Side-chain substitutions in a minibinder against YigI

The target was the medium/long-chain acyl-CoA thioesterase YigI from Burkholderiales.

Target sequence: MTGAEPTGERDGVITALQDAGWRQRALRGFAERMGPLWTRKEAEGWAYGILATPDHLNPGGFVHGGVLCALFDHVVSAVAWEAVDRRACVTVHLNTQFLTAAREGQFLEARGSVVRVTSTLVFVEAALNCGDAELLRGSSVQKIMG

Starting minibinder sequence: SSSDDEIDPEDKKEALAEAAEYVKKNPGTKMTPKSVKYATNIAKALAMGADVDMLLLLLDLSVDEGVPGLQVVLDILKKKLRRRR

The predicted pose of the binder on its target:
């Protein structure tokens, strides 16, 4: 299936992501500014992703650490709410370690898992990857509201 | 999660009421215990001012996972909350 020429390099990447089972989510506000959030259902839960664009870069030409943190905050929050049957959670603590710089054109994947659920807290860990490279690893404490 | 939710609390209550009324008036909409639990917790989250973007995302994902009855709730909430700019 190689007869159709992509209209651009970005269209080819989008097609490849869709073929791999990723789906864009149209979010509003801050999430819209970060670009479309991509999601993929996997055997153990949902994976999340963003495609790095020039708008994500710091002056040095790498993806801003804040962009990685935004994706990280998103994934640990989603994992926490899911773990408590969509009860609202708020972030009490985020801890991150930046391991490898990310670049424009990379697809940044985020996955998290529950470490522990108590009556009032959800402990979550997550990592961001691009292929085999680990970009960021961290943990979060989420407070269950109500 | 974001603390920067600017949606009017009264608009949130109105959107929830409209979704609930729609489900009540359309008996073909089936709800399982899981569907009811999720919808209840989402309504509580919205009432307390929780992150609307996360709430709508989680609804969208729950629909994709096949949790019945939530598509109608999602459609009503997206329509009502979006128009409150």
């Amino acid at each position: 299936m190689t007869g159709a020429e992509p209209t651009g390099e970005r269209d080819g990447v989008i097609t490849a992501l869709q073929d791999a089972g990723w789906r864009q989510r149209a979010l509003r506000g801050f999430a819209e500014r970060m670009g479309p959030l991509w999601t993929r259902k996997e055997a153990e839960g949902w994976a999340y992703g963003i495609l790095a664009t020039p708008d994500h870069l710091n002056p040095g030409g790498f993806v801003h650490g804040g962009v990685l943190c935004a994706l990280f905050d998103h994934v640990v929050s989603a994992v926490a709410w899911e773990a408590v049957d969509r009860r609202a959670c708020v972030t009490v603590h985020l801890n991150t370690q930046f391991l490898t710089a990310a670049r424009e054109g990379q697809f940044l994947e985020a996955r998290g898992s529950v470490v522990r659920v108590t009556s009032t807290l959800v402990f979550v860990e997550a990592a961001l990857n691009c292929g085999d490279a680990e970009l960021l690893r961290g943990s979060s404490v989420q407070k269950i509201m109500g | 999660s974001s603390s920067d939710d600017e949606i009017d609390p009264e608009d949130k209550k109105e959107a929830l009421a409209e979704a609930a009324e729609y489900v009540k008036k359309n008996p073909g909409t089936k709800m399982t215990p899981k569907s009811v639990k999720y919808a209840t917790n989402i309504a509580k989250a919205l009432a307390m001012g929780a992150d609307v973007d996360m709430l709508l995302l989680l609804l969208d994902l729950s629909v994709d996972e096949g949790v019945p009855g939530l598509q109608v709730v999602l459609d009503i909430l997206k329509k009502k909350l979006r128009r409150r700019r």

All structures and binding changes described here were predicted by computer, and none was measured.

The first candidate changed L to A at binder position 58, and predicted binding was weaker than for the starting design, the initial baseline. In the binder's third helix, L58 had rested against target A78, W81 and E82. Alanine reached only W81, and binder A45 and A50 lost touch with that tryptophan. A methyl group was probably too small to fill the space.

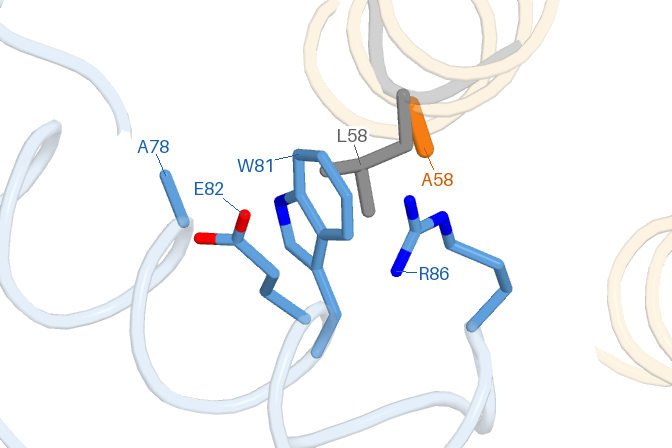
L to A at position 58 beside target A78, W81, E82 and R86, with the old side chain gray, the new one orange and target residues blue. Throughout, dashed lines are the polar contacts of just the one model drawn; only those that persist from model to model count as bonds in the text.

Substituting I to Q at position 42, in the second helix, reduced predicted binding. Isoleucine had lain against target R86, whereas glutamine hydrogen-bonded to its backbone. Binder E65 lost its salt bridge to R86, and binder D64 left target W46. The new polar bond apparently did not repay the lost packing.

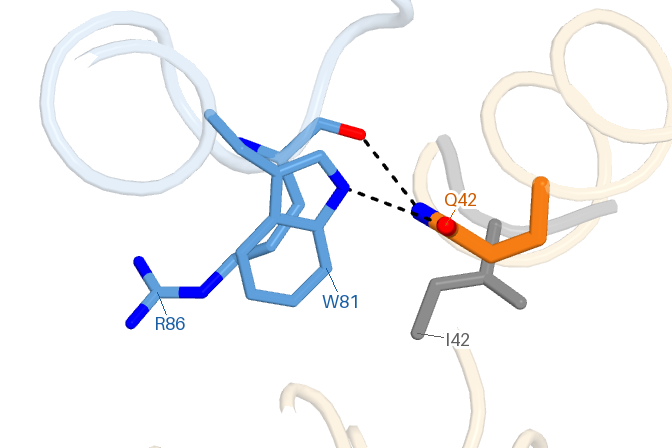
I to Q at position 42, with target W81 and R86.

The next candidate combined D to N at position 51, L to M at 58, D to E at 60 and D to N at 64. Predicted binding was much weaker. Binder D60 had formed a salt bridge with target R25, and D64 with R23 and R25, but neither replacement kept these. The binder shifted, with N51 bonding to target D73, M58 reaching target S77, and the second helix losing contacts with target D85. No single substitution could be blamed.

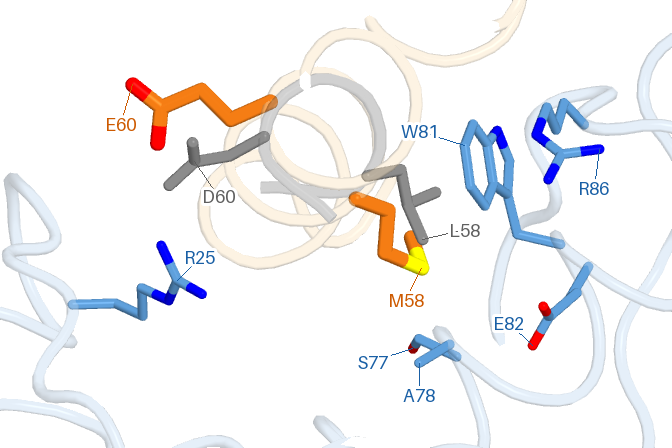
L to M at position 58 and D to E at 60, with target R25, S77, A78, W81, E82 and R86.

With Y to E at position 38, predicted binding fell sharply. The tyrosine, in the second helix, had covered target D85 and R86. Glutamate formed a salt bridge with R86, but binder E65 lost its own, and the new negative charge sat near D85. Repulsion and the missing ring plausibly outweighed the new pairing.

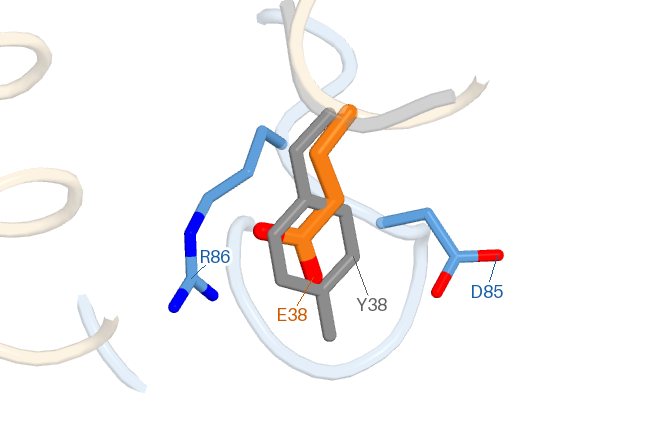
Y to E at position 38, with target D85 and R86.

A candidate carrying A to R at position 45, M to L at 48, R to N at 82 and R to K at 85 was expected to be a much weaker binder. Binder A45 had fitted against target W81 and A88. Arginine kept A88 and bonded to the backbone of target C89, but left W81, while L48 only grazed target M145, which methionine had contacted well. Binder positions 82 and 85 had contributed little contact. Several second-helix contacts with target D85 and R86 also disappeared, perhaps because the bulky arginine displaced the helix.

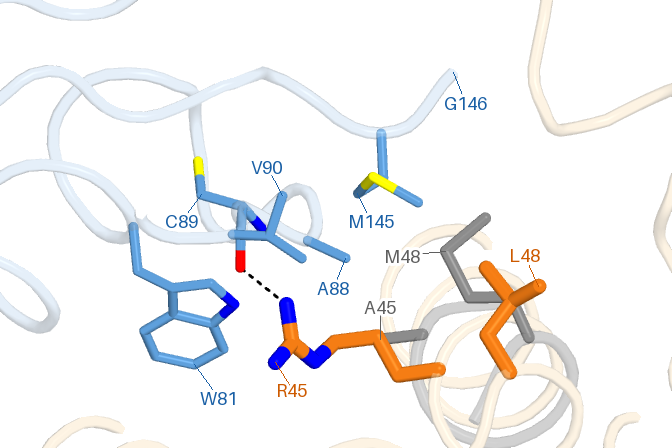
A to R at position 45 and M to L at 48, with target W81, A88, C89 and M145.

Changing Y to N at position 38, L to P at 55, E to K at 65 and R to Q at 82 greatly reduced predicted binding. The binder could not be placed reliably, so the new contacts were unknown. Binder E65 had engaged target K41, W46 and R86, where a lysine might be repelled. Losing the ring at 38 or putting proline in the third helix could also have mattered.

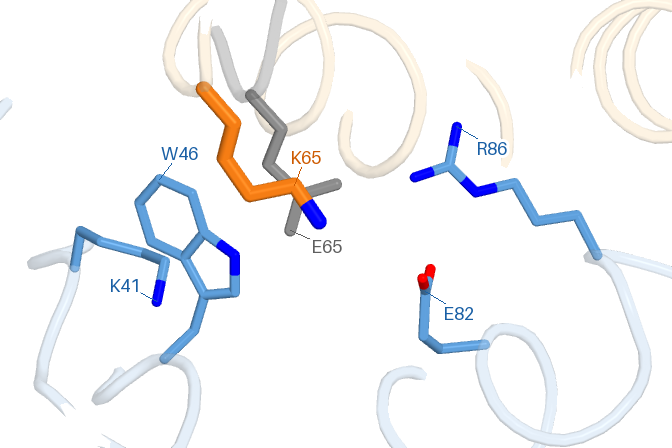
E to K at position 65, with target K41, W46, E82 and R86.

Predicted binding was far weaker with N to I at position 41, I to A at 42, D to P at 51 and D to K at 64. No dependable arrangement of the complex emerged. Isoleucine could not make the side-chain hydrogen bond from binder N41 to the backbone of target D85, alanine offered less surface to target R86, and lysine reversed a charge that had paired with target R23 and R25. Any of these might have contributed.

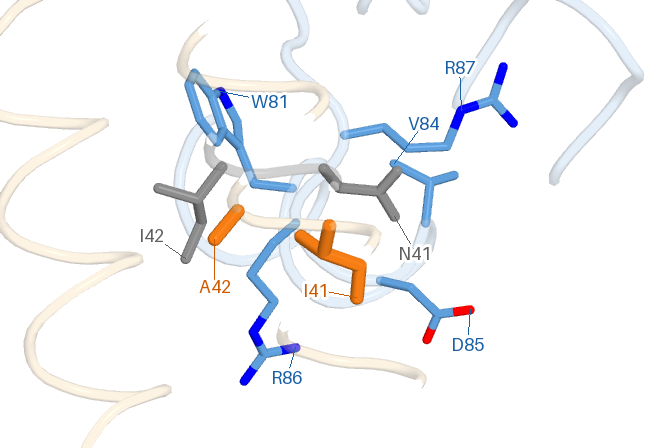
N to I at position 41 and I to A at 42, laid onto the baseline pose, with target W81, D85, R86 and R87.

The substitution Y to P at position 38 made predicted binding much weaker and left the binder's placement uncertain. Proline removed the ring that had lain over target D85 and R86. Because it lacks a backbone hydrogen-bond donor, it may also have distorted the second helix.

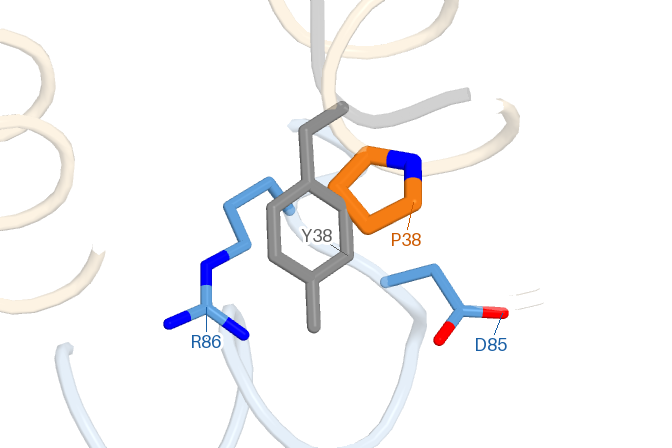
Y to P at position 38, with target D85 and R86.

Changing S to G at position 62, in the third helix, gave weaker predicted binding. Serine had hydrogen-bonded to target R86, which glycine scarcely reached. Binder I42 lost contact with R86, binder A45 left target W81, and binder E65 switched its salt bridge from R86 to target K41. Glycine's flexibility may also have loosened the helix.

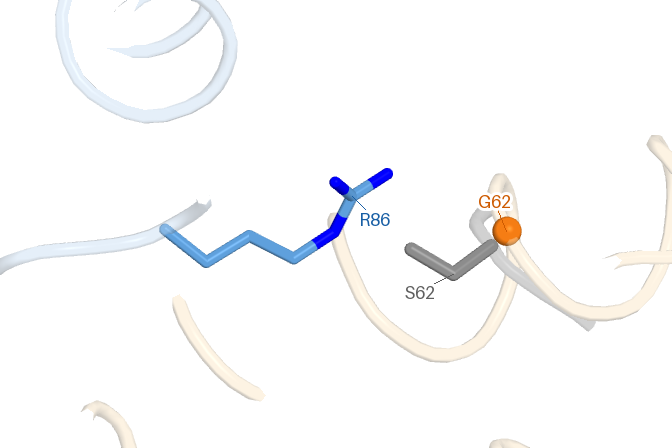
S to G at position 62, with target R86.

With S to N at position 62, the candidate was expected to be a weaker binder. Asparagine still hydrogen-bonded to target R86, so that bond alone was not sufficient. Binder E65 again switched to target K41, A45 left target W81, and D60 lost its salt bridge to target R25, suggesting that asparagine unsettled the surrounding fit.

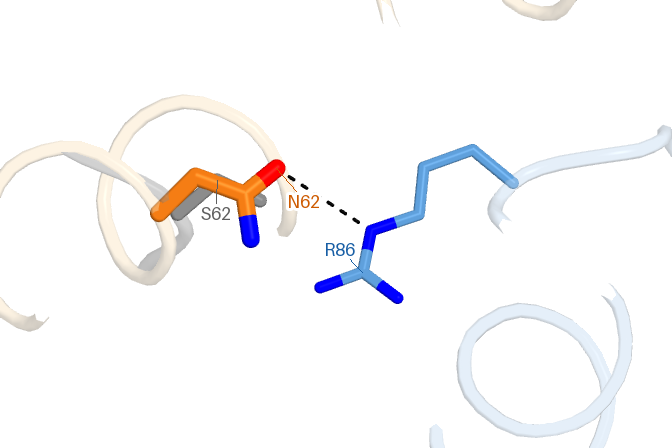
S to N at position 62, with target R86.

For S to L at position 62, predicted binding was essentially unchanged, and the baseline kept serine. Leucine replaced the hydrogen bond with packing against target R86. Binder L58 also reached R86 and M48 reached target G146, although I42 and E65 lost their links to R86. Arginine has a long hydrocarbon stem, so nonpolar contact may have compensated. Unlike glycine and asparagine, leucine also preserved the contact between binder A45 and target W81.

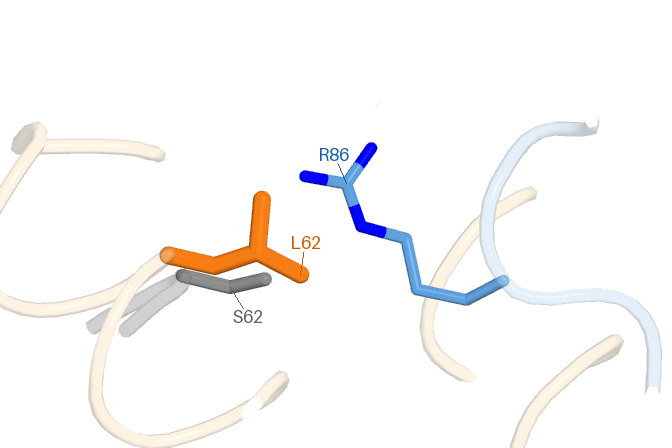
S to L at position 62, with target R86.

Predicted binding was reduced by E to L at position 65, in the third helix. Leucine still lay against target K41 and W46, but could make neither glutamate's hydrogen bond to W46 nor its salt bridge to target R86. Binder D64 also lost contact with W46. This site seemed to need polar chemistry as well as bulk.

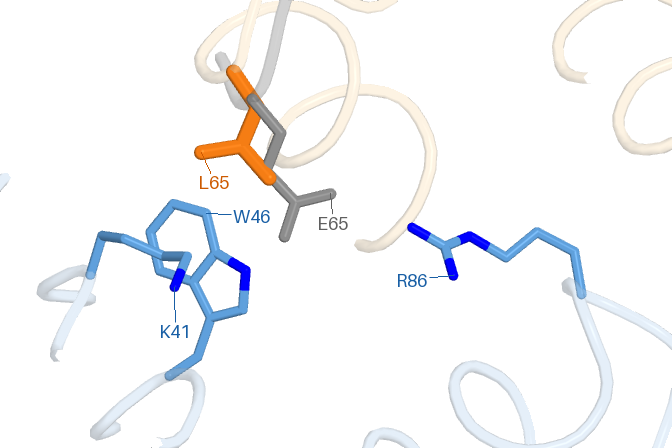
E to L at position 65, with target K41, W46 and R86.

The candidate with L to I at position 55 had stronger predicted binding. Leucine, in the third helix, had only brushed target W81, whereas isoleucine settled against it, and binder L58 gained contact with target R86. Isoleucine branches closer to the backbone, which probably put its nonpolar surface within better reach of the ring. This candidate became the baseline.

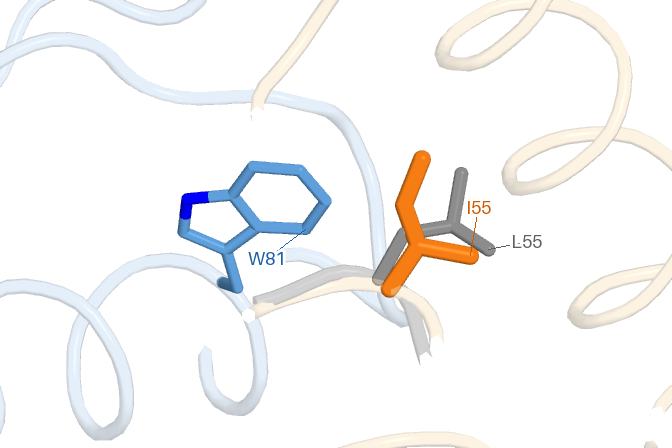
L to I at position 55, with target W81.

On that baseline, N to R at position 41, L to F at 58, L to M at 61 and L to Y at 81 together weakened predicted binding. Binder R41 kept the backbone bond to target D85 and added a salt bridge, but approached the positively charged target R87. Binder F58 traded target E82 and R86 for A78, while M61 retained target T39, W46 and Y48. Binder Y81 lost a backbone bond to target R28. Binder A45 and A50 also left target W81, possibly crowded out by phenylalanine, though the causes could not be separated.

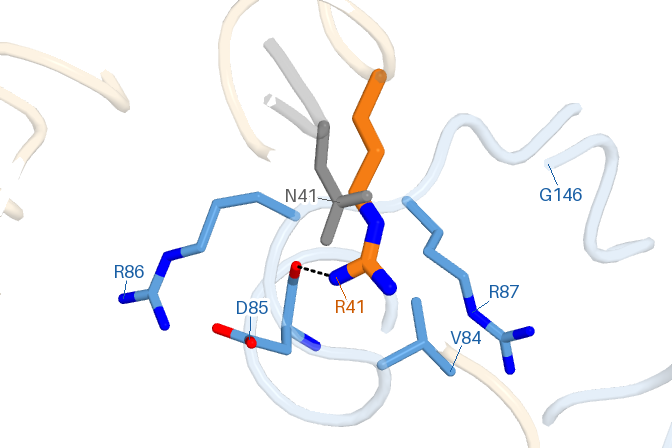
N to R at position 41, with target V84, D85, R86, R87 and G146.

Combining D to N at position 5, M to E at 54, L to F at 57 and L to M at 58 produced much weaker predicted binding. Binder M54 had nestled among target H74, S77, A78 and W81, but glutamate barely reached W81, and binder A45 and A50 lost that ring too. Binder F57 extended its contacts to target L27, T39 and Y48, M58 kept W81 and R86, and position 5 hardly participated. Placing a charge at the largely nonpolar site around 54 was a plausible cause, though it was not tested alone.

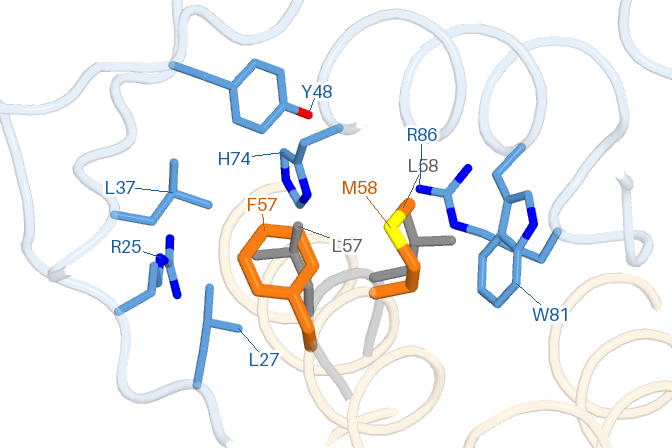
L to F at position 57 and L to M at 58, with target R25, L27, L37, Y48, H74, W81 and R86.

A candidate with Y to R at position 38, N to H at 41, D to Y at 53 and L to A at 58 was expected to be a far weaker binder. Its position on the target could not be established. The original side chains had met target D85, R86 and R87 from the second helix, and R28, W81, E82 and R86 from the third. Alanine at 58 had been unfavorable by itself, but its share here was unknown.

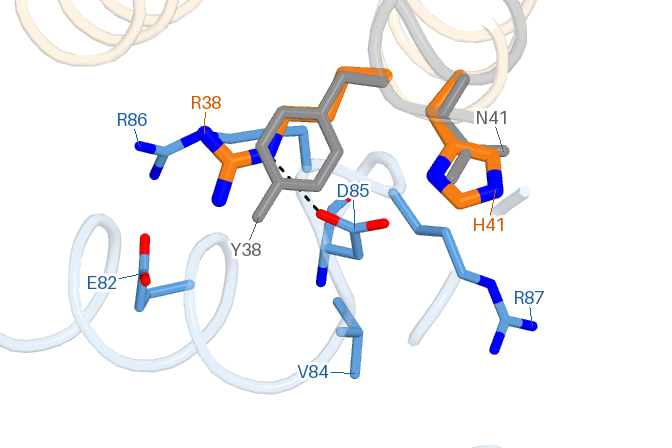
Y to R at position 38 and N to H at 41, with target E82, D85, R86 and R87.

The substitution L to I at position 58 left predicted binding about the same and was not adopted on its own. Isoleucine kept target W81 and R86 and exchanged E82 for A78, while binder E65 came near the similarly charged E82. Preserving nonpolar bulk probably explained why isoleucine was tolerated where alanine had not been.

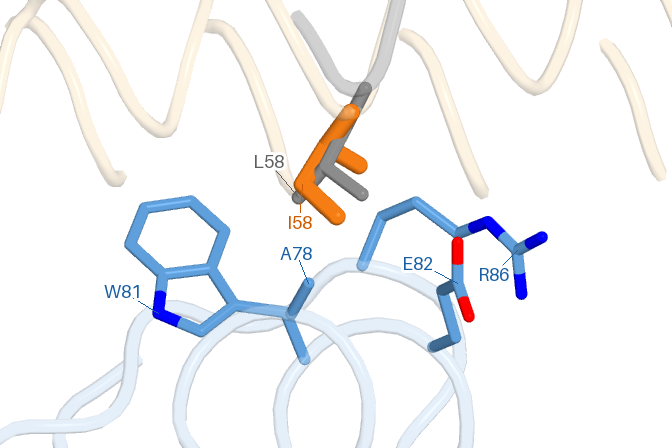
L to I at position 58, with target A78, W81, E82 and R86.

With S to E at position 2, A to L at 43, L to I at 58 and D to S at 60, predicted binding was improved. Binder S60 hydrogen-bonded to target R25 in place of aspartate's salt bridge, I58 lay against target A78, W81 and R86, and binder D53 gained contact with target L27. Positions 2 and 43 made no lasting contact with the target. Since I58 alone had been neutral, the gain presumably involved the other substitutions, but the contacts did not show which. All four were carried forward.

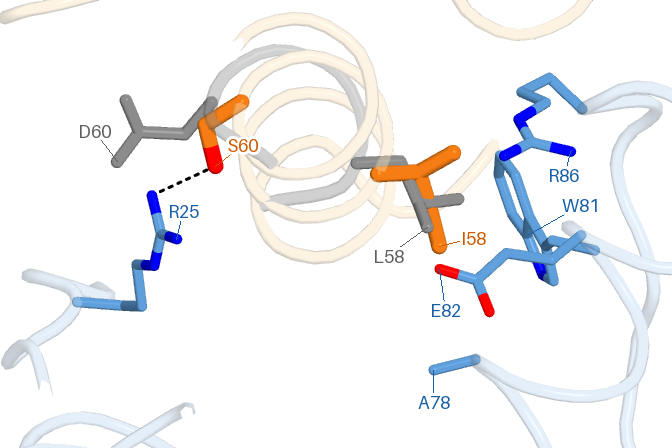
L to I at position 58 and D to S at 60, with target R25, A78, W81, E82 and R86.

That candidate was the best overall, with a confidently modelled interface and much stronger predicted binding than the starting design. It differed from the start at binder residues E2, L43, I55, I58 and S60.

Final sequence: SESDDEIDPEDKKEALAEAAEYVKKNPGTKMTPKSVKYATNILKALAMGADVDMILLILSLSVDEGVPGLQVVLDILKKKLRRRR

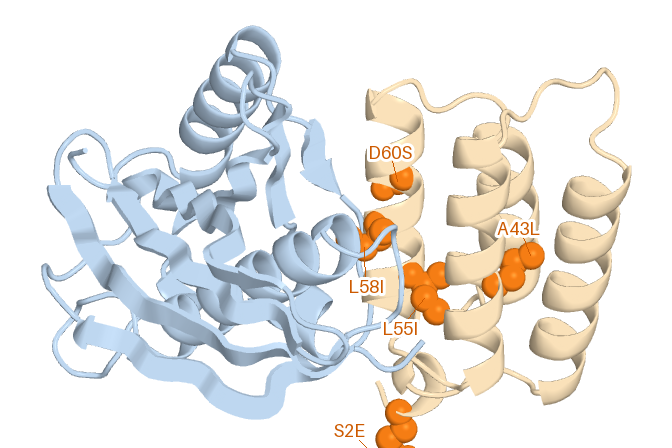
The final complex, with the target pale blue, the binder pale orange and the side chains that differ from the start as orange spheres.

Taken together, the predictions favored a close nonpolar fit around target W81, supplied by binder A45, A50, M54, I55 and either leucine or isoleucine at 58. Binder L57 and L61 extended that surface toward target L37, H74, T39, W46 and Y48. Along target D85 to R87, the predictions favored tyrosine at 38 and isoleucine at 42, with N41 bonding to the backbone and either serine or leucine at 62. Acidic binder residues at 64 and 65 complemented target R23, R25, W46 and R86, while serine sufficed at 60 in the final combination.

The single substitutions to avoid, according to the predictions, were glutamate or proline at 38, glutamine at 42, alanine at 58, glycine or asparagine at 62, and leucine at 65. Charges at 45 or 54 and lysine at 64 or 65 were also suspect, although they appeared only in combinations. A new hydrogen bond or salt bridge was not enough to improve predicted binding when it came at the expense of the existing fit around target W81 and R86.